An antibody Fv against a bacterial methylated-DNA–protein-cysteine methyltransferase

The starting design is an antibody Fv that sits across helices and neighbouring loops of an inducible bacterial methylated-DNA–protein-cysteine methyltransferase, a DNA repair protein. The structures and binding effects described here, however plausible, are computed rather than measured.

Target sequence: MNHGFFEQVYQIVAKIPEGQVATYSQIARALEQPHNARVVGWAMRQAPADRNLPCHRVVKKTGELAPAFTEQRALLENEGVPFDTRGRVQLTACNWNQ

Starting design: VH: QVQLQESGPGLVKPSETLSLTCTVSGFSVTTSNLHWVRQAPGKGLEWLGVIIVLGSILYNTPFTSRLTISVDTSKNQFSLKLSSVTAADTAVYYCAREGSDAFAHWGQGTLVTVSS VL: EIVLTQSPDFQSVTPKEKVTITCRASQSVDNYLHWYQQKPDQSPKLLIKHATTLVSGIPSRFSGSGSGTDFTLTINSLEAEDAATYYCQQSWDLPPTFGQGTKLEIK

Modelled complex:
């Protein structure tokens, strides 16, 4: 069976180290699909719970968190991810550059 | 010029399979997210599914058991098969190309009537 | 799934008047809200993408505003050719969904 775009997103996300983050557009670019960052977002929202993927480590390019993912901030803070006063991830300190 | 054109039988009997093909020009089927949308007569628009670049196919939940979307890259076409049709499947069927997260280009639509 | 509720369902309007159509989402769709025009026996036509961005070739009398859950399509100085049904559509989450439509007629 051919693995689709979603499975490739999950394979990248699974590799994001603790204490680091990647943006939706970084993942899209890594898959040579730079115009499909929104579809990476679809994949993240559809992630199977039994895969135990570190979905909390995926953020907007601004450092903003997903609004509906209310526990995302606490998960990232427990990993030592720094935030600014507006509640955005400080990407220069923790962006995963793979 | 970007163009999409639906084709297939306009009349399908109940319990049979509705089969449509979208032929595209001005772009390759492999470079875009391509959608099927339908509109029952006098009603609103209903999304059926998408083929996403790199081969992911997603269906709207009510259709997951009956709907197949496929692509033929050599003919620059993508297709829809909807099995076990009823009168509720009578609609104008559109193929659409995504651009900037929206349905930027649409085919002209083809009416499929499900009737004995 | 995200429900989009348009208001009004139907409006009969005089040429040259301003028309406002609203779309309310059941949860935030950020700016992933798009507007389409559909004339009888035609396919939908994209007018506005990402809530506010006018598509190339669409007359400047059309504009969009809003974000999150509350969105507005405005037609300044309505023309006879604007008689159509208008749909909002969200692409934020699966499945993509459409509003029920707003039909505009010319008095």
């Amino acid at each position: 069976m051919n693995h689709g775009f979603f499975e490739q997103v999950y394979q990248i996300v699974a590799k994001i180290p603790e204490g680091q983050v990647a943006t939706y557009s970084q993942i899209a670019r890594a898959l040579e699909q730079p115009h499909n960052a929104r579809v990476v977002g679809w994949a993240m929202r559809q992630a199977p719970a039994d895969r135990n993927l570190p979905c909390h480590r995926v953020v907007k390019k601004t450092g903003e968190l997903a609004p509906a993912f209310t526990e995302q901030r606490a998960l990232l803070e427990n990993e030592g991810v720094p935030f600014d006063t507006r509640g955005r991830v400080q990407l220069t300190a923790c962006n995963w550059n793979q | 010029q970007v163009q999409l054109q639906e084709s297939g039988p306009g009349l399908v009997k109940p319990s049979e399979t509705l089969s449509l093909t979208c032929t595209v020009s001005g772009f390759s089927v492999t470079t875009s997210n391509l959608h099927w949308v339908r509109q029952a007569p006098g009603k609103g628009l209903e999304w059926l599914g998408v083929i996403i670049v790199l081969g992911s196919i997603l269906y709207n939940t009510p259709f997951t058991s009956r709907l197949t979307i496929s692509v033929d890259t050599s003919k620059n076409q993508f297709s829809l098969k909807l099995s076990s049709v009823t009168a509720a499947d009578t609609a104008v069927y559109y193929c659409a190309r995504e651009g900037s997260d929206a349905f930027a280009h649409w085919g002209q639509g083809t009416l499929v009537t499900v009737s004995s | 799934e995200i429900v989009l509720t348009q208001s009004p369902d139907f409006q009969s309007v005089t040429p040259k008047e301003k028309v406002t159509i609203t779309c309310r989402a059941s949860q935030s769709v950020d700016n992933y809200l798009h507007w389409y025009q559909q004339k009888p026996d035609q396919s939908p036509k994209l007018l506005i993408k990402h809530a506010t961005t006018l598509v190339s070739g669409i007359p400047s009398r059309f504009s969009g505003s809003g974000s999150g859950t509350d969105f507005t399509l405005t037609i300044n100085s309505l023309e006879a050719e604007d008689a159509a049904t208008y749909y909002c559509q969200q692409s934020w989450d699966l499945p993509p969904t459409f509003g029920q439509g707003t039909k505009l007629e010319i008095k």

Binder residues are marked HC for heavy chain or LC for light chain, and unmarked residues belong to the target. Numbering runs sequentially along each chain and follows no antibody convention.

CDR-H2 lies against the target's Phe5, Phe6, Gln33 and Val39, while CDR-H1 reaches Asn36. Acidic side chains from CDR-H3 pair with Arg38. CDR-L3 runs along Arg38, Trp42, Arg45 and Gln46, and CDR-L1 touches Arg38 and Lys60. Each mutant is built on the running best, which at first is this design.

The first mutant has threonine in place of HC Ser56 and glutamine in place of HC Leu58. The serine hydrogen-bonds to the backbone of Phe5 and Phe6, and the leucine rests against Phe6. The predicted outcome, with the starting design as the point of comparison, is a large loss. No reliable pose emerges, so contacts cannot explain the result, and this mutant does not separate the mutations.

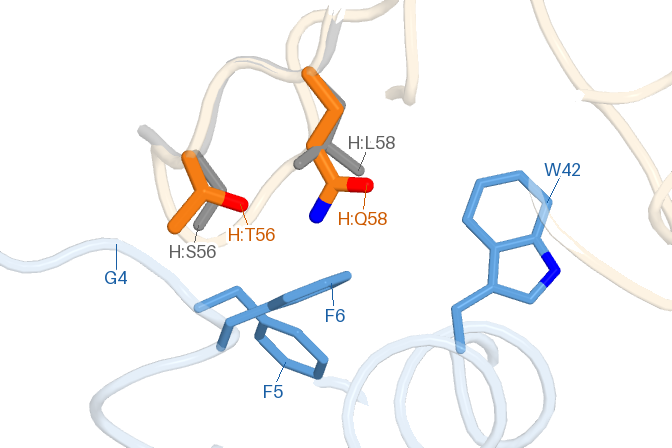
Threonine in place of HC Ser56 and glutamine in place of HC Leu58, overlaid on the earlier pose, with old side chains gray, new ones orange, and target Phe5, Phe6 and Trp42 blue. Only one of the repeated predictions is pictured each time, with dashes for its possible hydrogen bonds; the discussion ignores those that don't recur across predictions.

Next comes tyrosine in place of LC Trp92, which leans on Arg45 and hydrogen-bonds through its backbone to Trp42 and Arg45. Here the mutation raises predicted binding, and the mutant becomes the running best. Tyrosine keeps those contacts and adds a side-chain hydrogen bond to Arg45. The gain may come from offering this polar neighbour a smaller ring with a hydroxyl group.

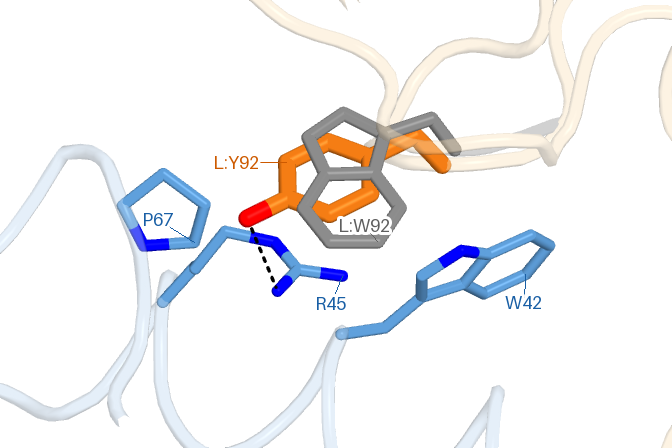
Tyrosine in place of LC Trp92, with target Trp42, Arg45 and Pro67.

Serine in place of HC Asn33 alters a residue that hydrogen-bonds to Asn36. This variant is predicted to bind the target far worse. It cannot be placed with confidence, so the reason is a guess: serine may be too short to take over the amide's hydrogen bond.

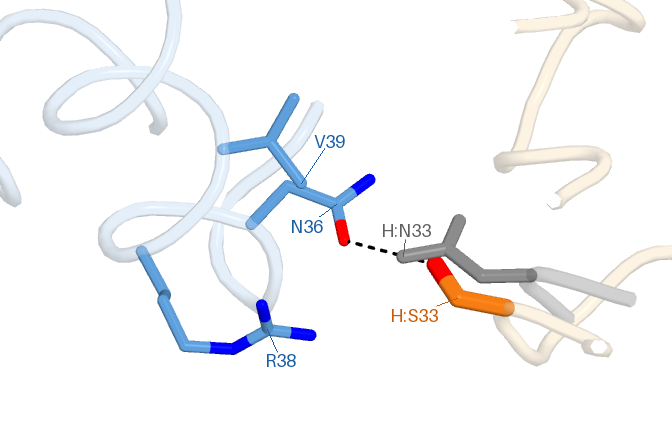
Serine in place of HC Asn33, with target Asn36, Arg38 and Val39.

Another mutant combines tryptophan in place of HC Val53 with isoleucine in place of HC Asp101. The valine touches Gln33, and the aspartate lies against Arg38 in a salt bridge. Given these mutations, the expected binding is greatly diminished. There is no dependable pose to inspect. Isoleucine cannot form a salt bridge and tryptophan needs much more room than valine, so either could be responsible.

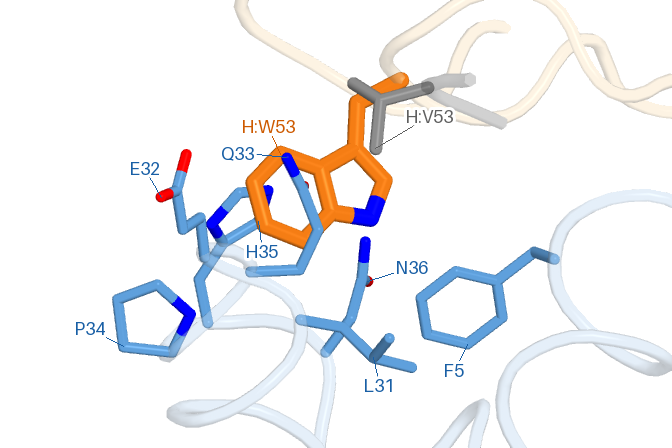
Tryptophan in place of HC Val53, overlaid on the earlier pose near target Phe5, Gln33 and Asn36.

Phenylalanine in place of HC Gly55 adds a ring where, in the running best, the backbone hydrogen-bonds to Asn2. When it is introduced, the modelled complex is about as tight as before, and glycine stays. The phenylalanine makes no lasting contact with the target, which suggests that neither the ring nor the lost bond matters much.

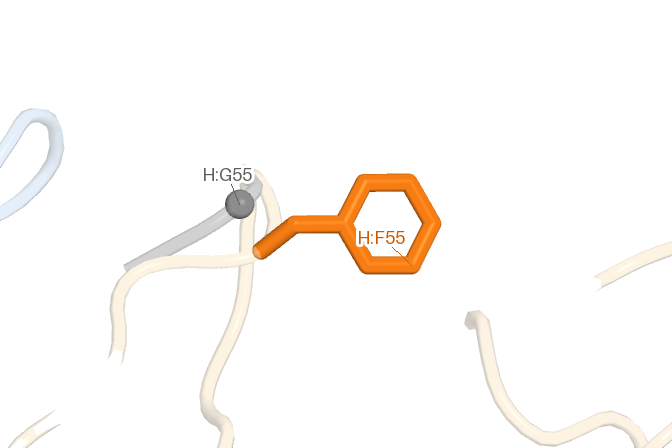
Phenylalanine in place of HC Gly55, with no target residue near enough to draw.

Now take asparagine in place of HC Val53 and glutamine in place of HC Asp101, the residues that meet Gln33 and Arg38 respectively. If this pair is tested, it is expected to come out far behind the running best. Both new side chains still touch those partners, but neutral glutamine gives up the salt bridge. HC Leu54 and HC Ser56 also lose contacts with Phe5, and LC Ser91 loses its backbone bond to Arg38. Both mutants lacking HC Asp101 fare badly, hinting that its charge matters, although both also change HC Val53.

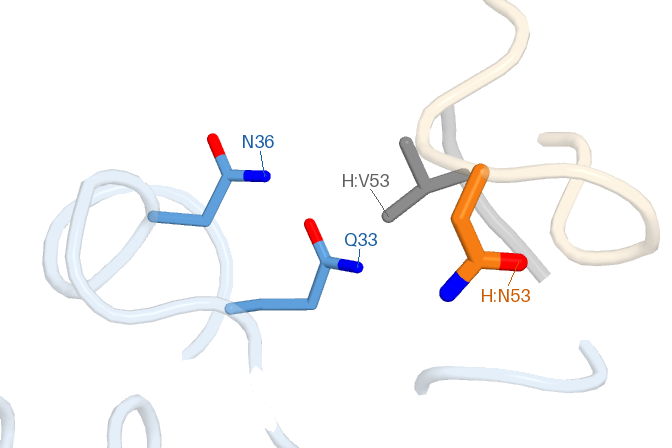
Asparagine in place of HC Val53, with target Gln33 and Asn36.

Aspartate in place of HC Glu98 shortens the other acid that pairs with Arg38. Measured against the running best in computation, the outcome is a loss. The salt bridge survives, but the backbone bond from LC Ser91 to Arg38 does not. A shorter acid may hold the arginine in a position that suits the light chain less well.

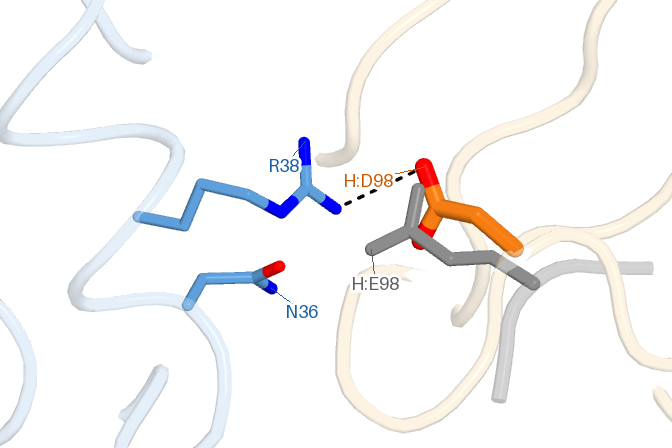
Aspartate in place of HC Glu98, with target Asn36 and Arg38.

Valine in place of HC Glu98 puts a small hydrophobic group at the same salt bridge. Here the mutation sharply lowers predicted binding. The Fv adopts a different pose, in which the valine only grazes Glu32. Read alongside the aspartate result, this suggests that the position needs both negative charge and glutamate's reach.

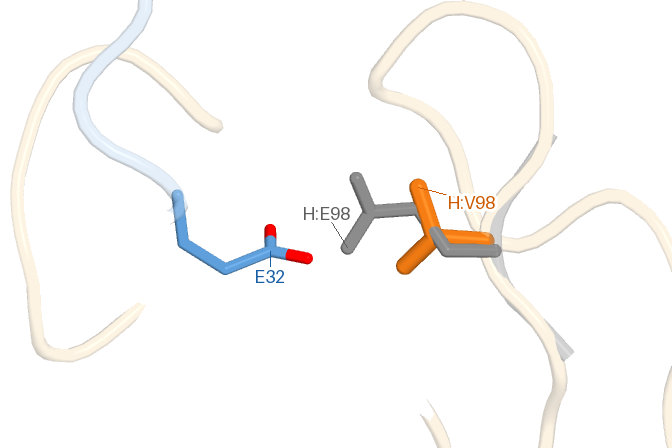
Valine in place of HC Glu98 near target Glu32, with the old binder overlaid on the new pose.

The next mutant has aspartate in place of LC Asn31 and histidine in place of LC Tyr92. The asparagine has no stable target contact, while the tyrosine side chain lies against Arg45 and hydrogen-bonds to it. This variant is predicted to bind better, and both mutations are carried forward. Histidine keeps only the backbone bonds to Trp42 and Arg45, and the aspartate finds no steady partner, so the contacts do not explain the gain. Extra negative charge might suit a surface bearing Arg38, Arg45 and Lys60, but neither mutation can be credited alone.

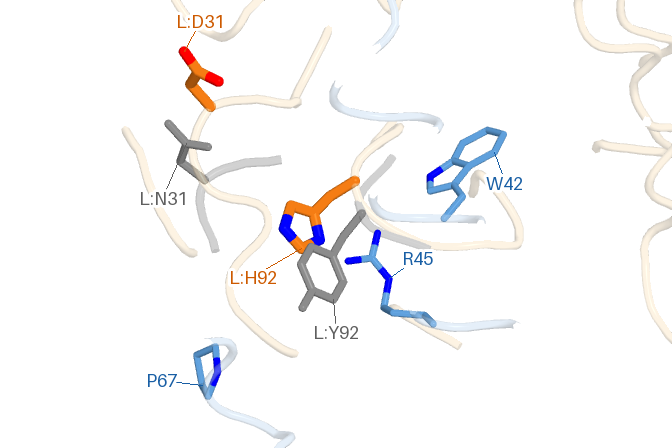
Histidine in place of LC Tyr92 and aspartate in place of LC Asn31, with target Trp42, Arg45 and Pro67.

Threonine in place of HC Ser56 now appears by itself, at the residue bonded to the backbone of Phe5 and Phe6. Given this mutation, the expected binding is improved, and it joins the running best. Threonine preserves the hydrogen bonds and also nestles against Phe6, probably through its extra methyl group. This points to glutamine at HC 58, or to the combination, as the first mutant's problem, though the light chain has changed since then.

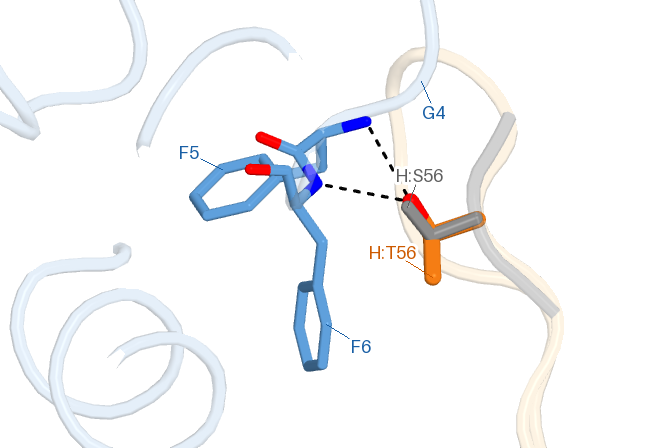
Threonine in place of HC Ser56, with target Gly4, Phe5 and Phe6.

Phenylalanine in place of LC His92 changes the ring on a residue whose backbone bonds to Trp42 and Arg45. When it is introduced, the modelled complex is weaker. Those bonds remain and the ring meets Arg45, but HC Ile52 loses Val39 and Trp42, and HC Thr56 loses its bond to Phe6. A compact ring with a polar group may fit best here, perhaps because it lets the heavy chain stay seated.

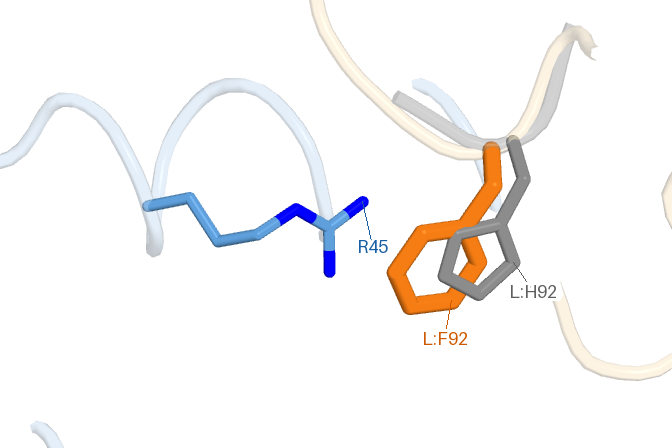
Phenylalanine in place of LC His92, with target Arg45.

Leucine in place of HC Ile52 comes with glutamate in place of LC Asp93. The isoleucine sits among Phe5, Val39 and Trp42, and the aspartate forms a salt bridge with Arg45. If tested, this mutant is predicted to fall far behind the running best. The pose shifts: leucine meets Gln33, Asn36 and Val39, while HC Val53 and HC Leu54 leave Phe5. Glutamate touches Arg45 without a salt bridge. Both mutations conserve chemistry, so shape or length is the likely cause, at either site or both.

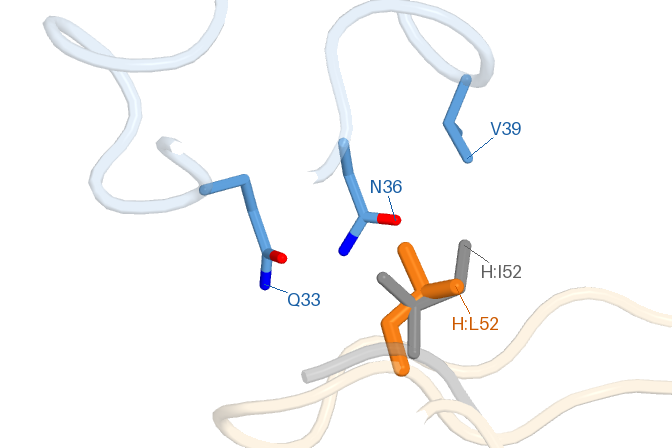
Leucine in place of HC Ile52 near target Gln33, Asn36 and Val39, with the old binder overlaid on the new pose.

Consider phenylalanine in place of HC Leu54 with glutamine in place of HC Leu58. The former leucine touches Phe5, and the latter Phe6 and Trp42. The computed outcome, relative to the running best, is a loss. Phenylalanine reaches Phe5, Gln8 and Gln33, while glutamine keeps Phe6 and hydrogen-bonds to Gln46. However, Trp42 loses contact with HC 58 and LC Pro96, LC Leu94 leaves Gln46, and HC Thr56 loses its bond to Phe6. The new contacts seem not to repay the disturbance around Phe6 and Trp42, though each mutation's share is unknown.

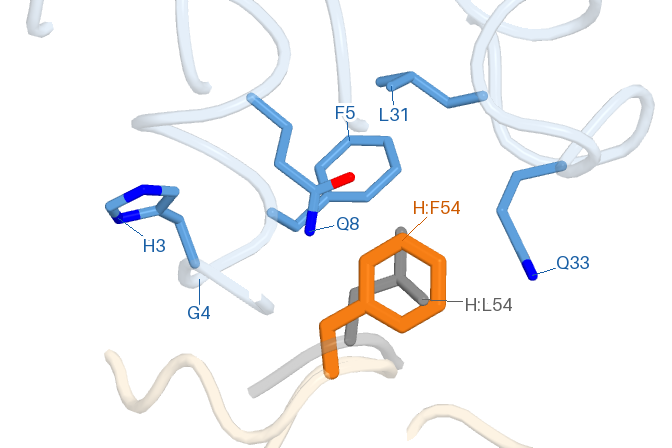
Phenylalanine in place of HC Leu54, with target Phe5, Gln8 and Gln33.

Leucine in place of HC Ile52 returns, now with glutamate in place of LC His92. The isoleucine contacts Phe5, Val39 and Trp42, and the histidine's backbone bonds to Trp42 and Arg45. Here the pair greatly lowers predicted binding. Glutamate gains a salt bridge to Arg45 but loses the backbone bond to it. Leucine retains only Val39, while HC Val53 loses Phe5 and HC Thr56 loses Phe6. Both mutants with this leucine do poorly, suggesting that isoleucine's branching close to the backbone fits better, although leucine is never tried alone.

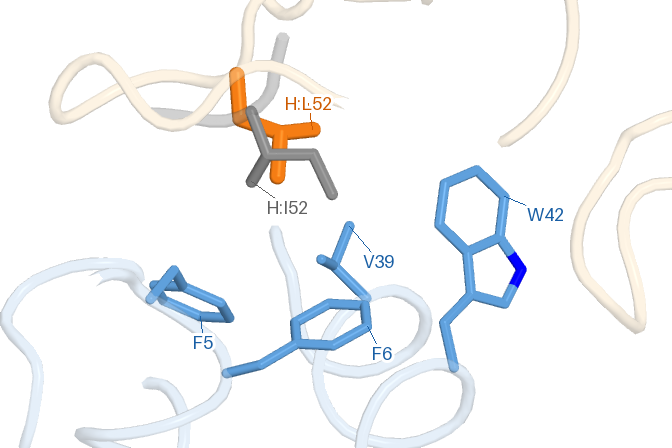
Leucine in place of HC Ile52, with target Phe5, Phe6, Val39 and Trp42.

Glutamine in place of HC Val50 changes a residue that only brushes Trp42. This variant is predicted to bind far worse, and it yields no trustworthy pose. The valine's slight target contact does not account for that. It may instead support the surrounding loops in a space unsuited to a longer, polar side chain.

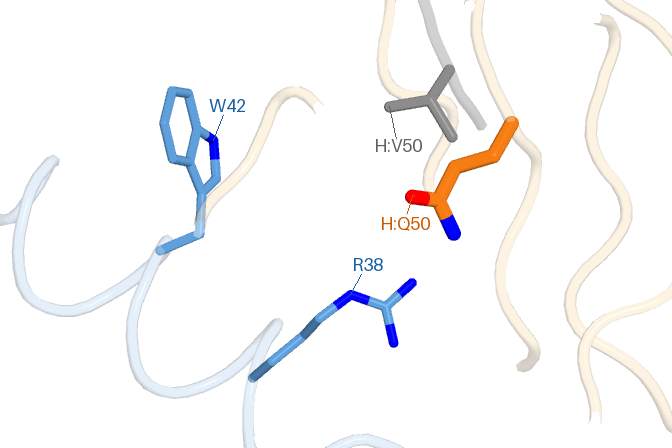
Glutamine in place of HC Val50, with target Arg38 and Trp42.

In CDR-L3, isoleucine in place of LC Ser91 accompanies serine in place of LC Leu94. The original serine touches Arg38 and bonds through its backbone to Arg38 and Trp42, while the leucine lies against Trp42 and Gln46. Given these mutations, the expected binding is improved, making this the running best. Isoleucine presses against both Arg38 and Trp42, keeping the backbone bond to Trp42 only. The new serine touches Trp42 but not Gln46, and HC Ile52 loses Trp42. Added hydrophobic contact at LC 91 is a plausible reason, but the gain belongs to the pair.

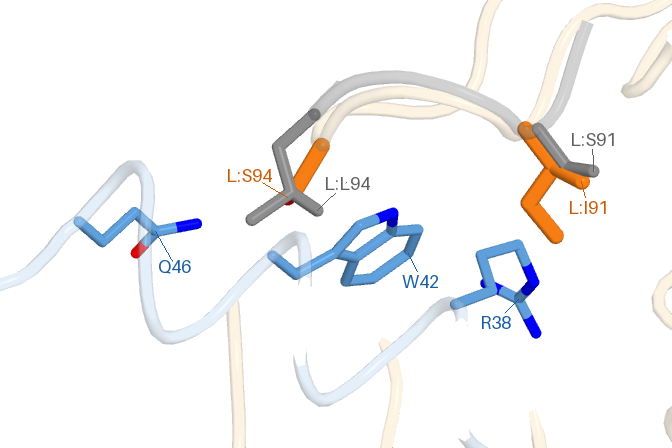
Isoleucine in place of LC Ser91 and serine in place of LC Leu94, with target Arg38, Trp42 and Gln46.

Another mutant puts histidine in place of both HC Val53 and HC Leu54. Both original residues touch Phe5, and the valine also meets Gln33. When the histidines are introduced, the modelled complex is much weaker. HC His53 hydrogen-bonds to Gln33 and HC His54 only skims it. Neither holds Phe5, and HC Thr56 loses its contacts with Phe6. Polar rings are probably poor substitutes for aliphatic side chains on this hydrophobic patch.

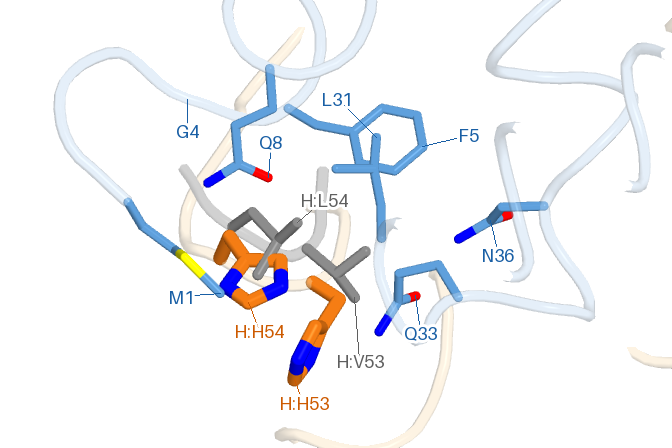
Histidines in place of HC Val53 and HC Leu54, with target Phe5, Gln8, Gln33 and Asn36.

The best design overall carries HC Thr56 with LC Asp31, LC Ile91, LC His92 and LC Ser94. Its predicted binding ranks far above that of the start, and its interface is modelled with confidence.

Final design: VH: QVQLQESGPGLVKPSETLSLTCTVSGFSVTTSNLHWVRQAPGKGLEWLGVIIVLGTILYNTPFTSRLTISVDTSKNQFSLKLSSVTAADTAVYYCAREGSDAFAHWGQGTLVTVSS VL: EIVLTQSPDFQSVTPKEKVTITCRASQSVDDYLHWYQQKPDQSPKLLIKHATTLVSGIPSRFSGSGSGTDFTLTINSLEAEDAATYYCQQIHDSPPTFGQGTKLEIK

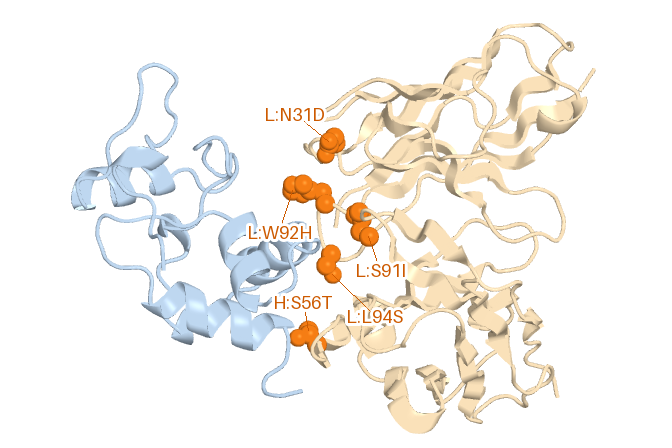
The whole final complex, with the target pale blue, the binder pale orange and side chains that differ from the start as orange spheres.

The predictions favor a binder that meets this target's basic residues with well-placed acids. HC Glu98 and HC Asp101 pair with Arg38, LC Asp93 with Arg45, and LC Asp30 with Lys60. The evidence is clearest at HC 98, where both charge and length appear to matter. Around Arg38 and Trp42, the favored arrangement keeps LC Tyr32 and LC Pro96 and combines LC Ile91 with LC Ser94. At LC 92 it has a compact polar ring, with backbone bonds to Trp42 and Arg45 intact, and histidine accompanied by LC Asp31 ranks highest.

Over Phe5, Phe6 and Val39, the predictions favor the aliphatic set of HC Ile52, HC Val53, HC Leu54 and HC Leu58, with HC Thr56 supplying both a hydroxyl for the target backbone and a little nonpolar surface. They also favor keeping HC Asn33 for Asn36 and valine at HC 50. They weigh against removing the acids at Arg38, making the aliphatic patch polar, and adding a local contact at the expense of the hold on Phe5, Phe6 and Trp42.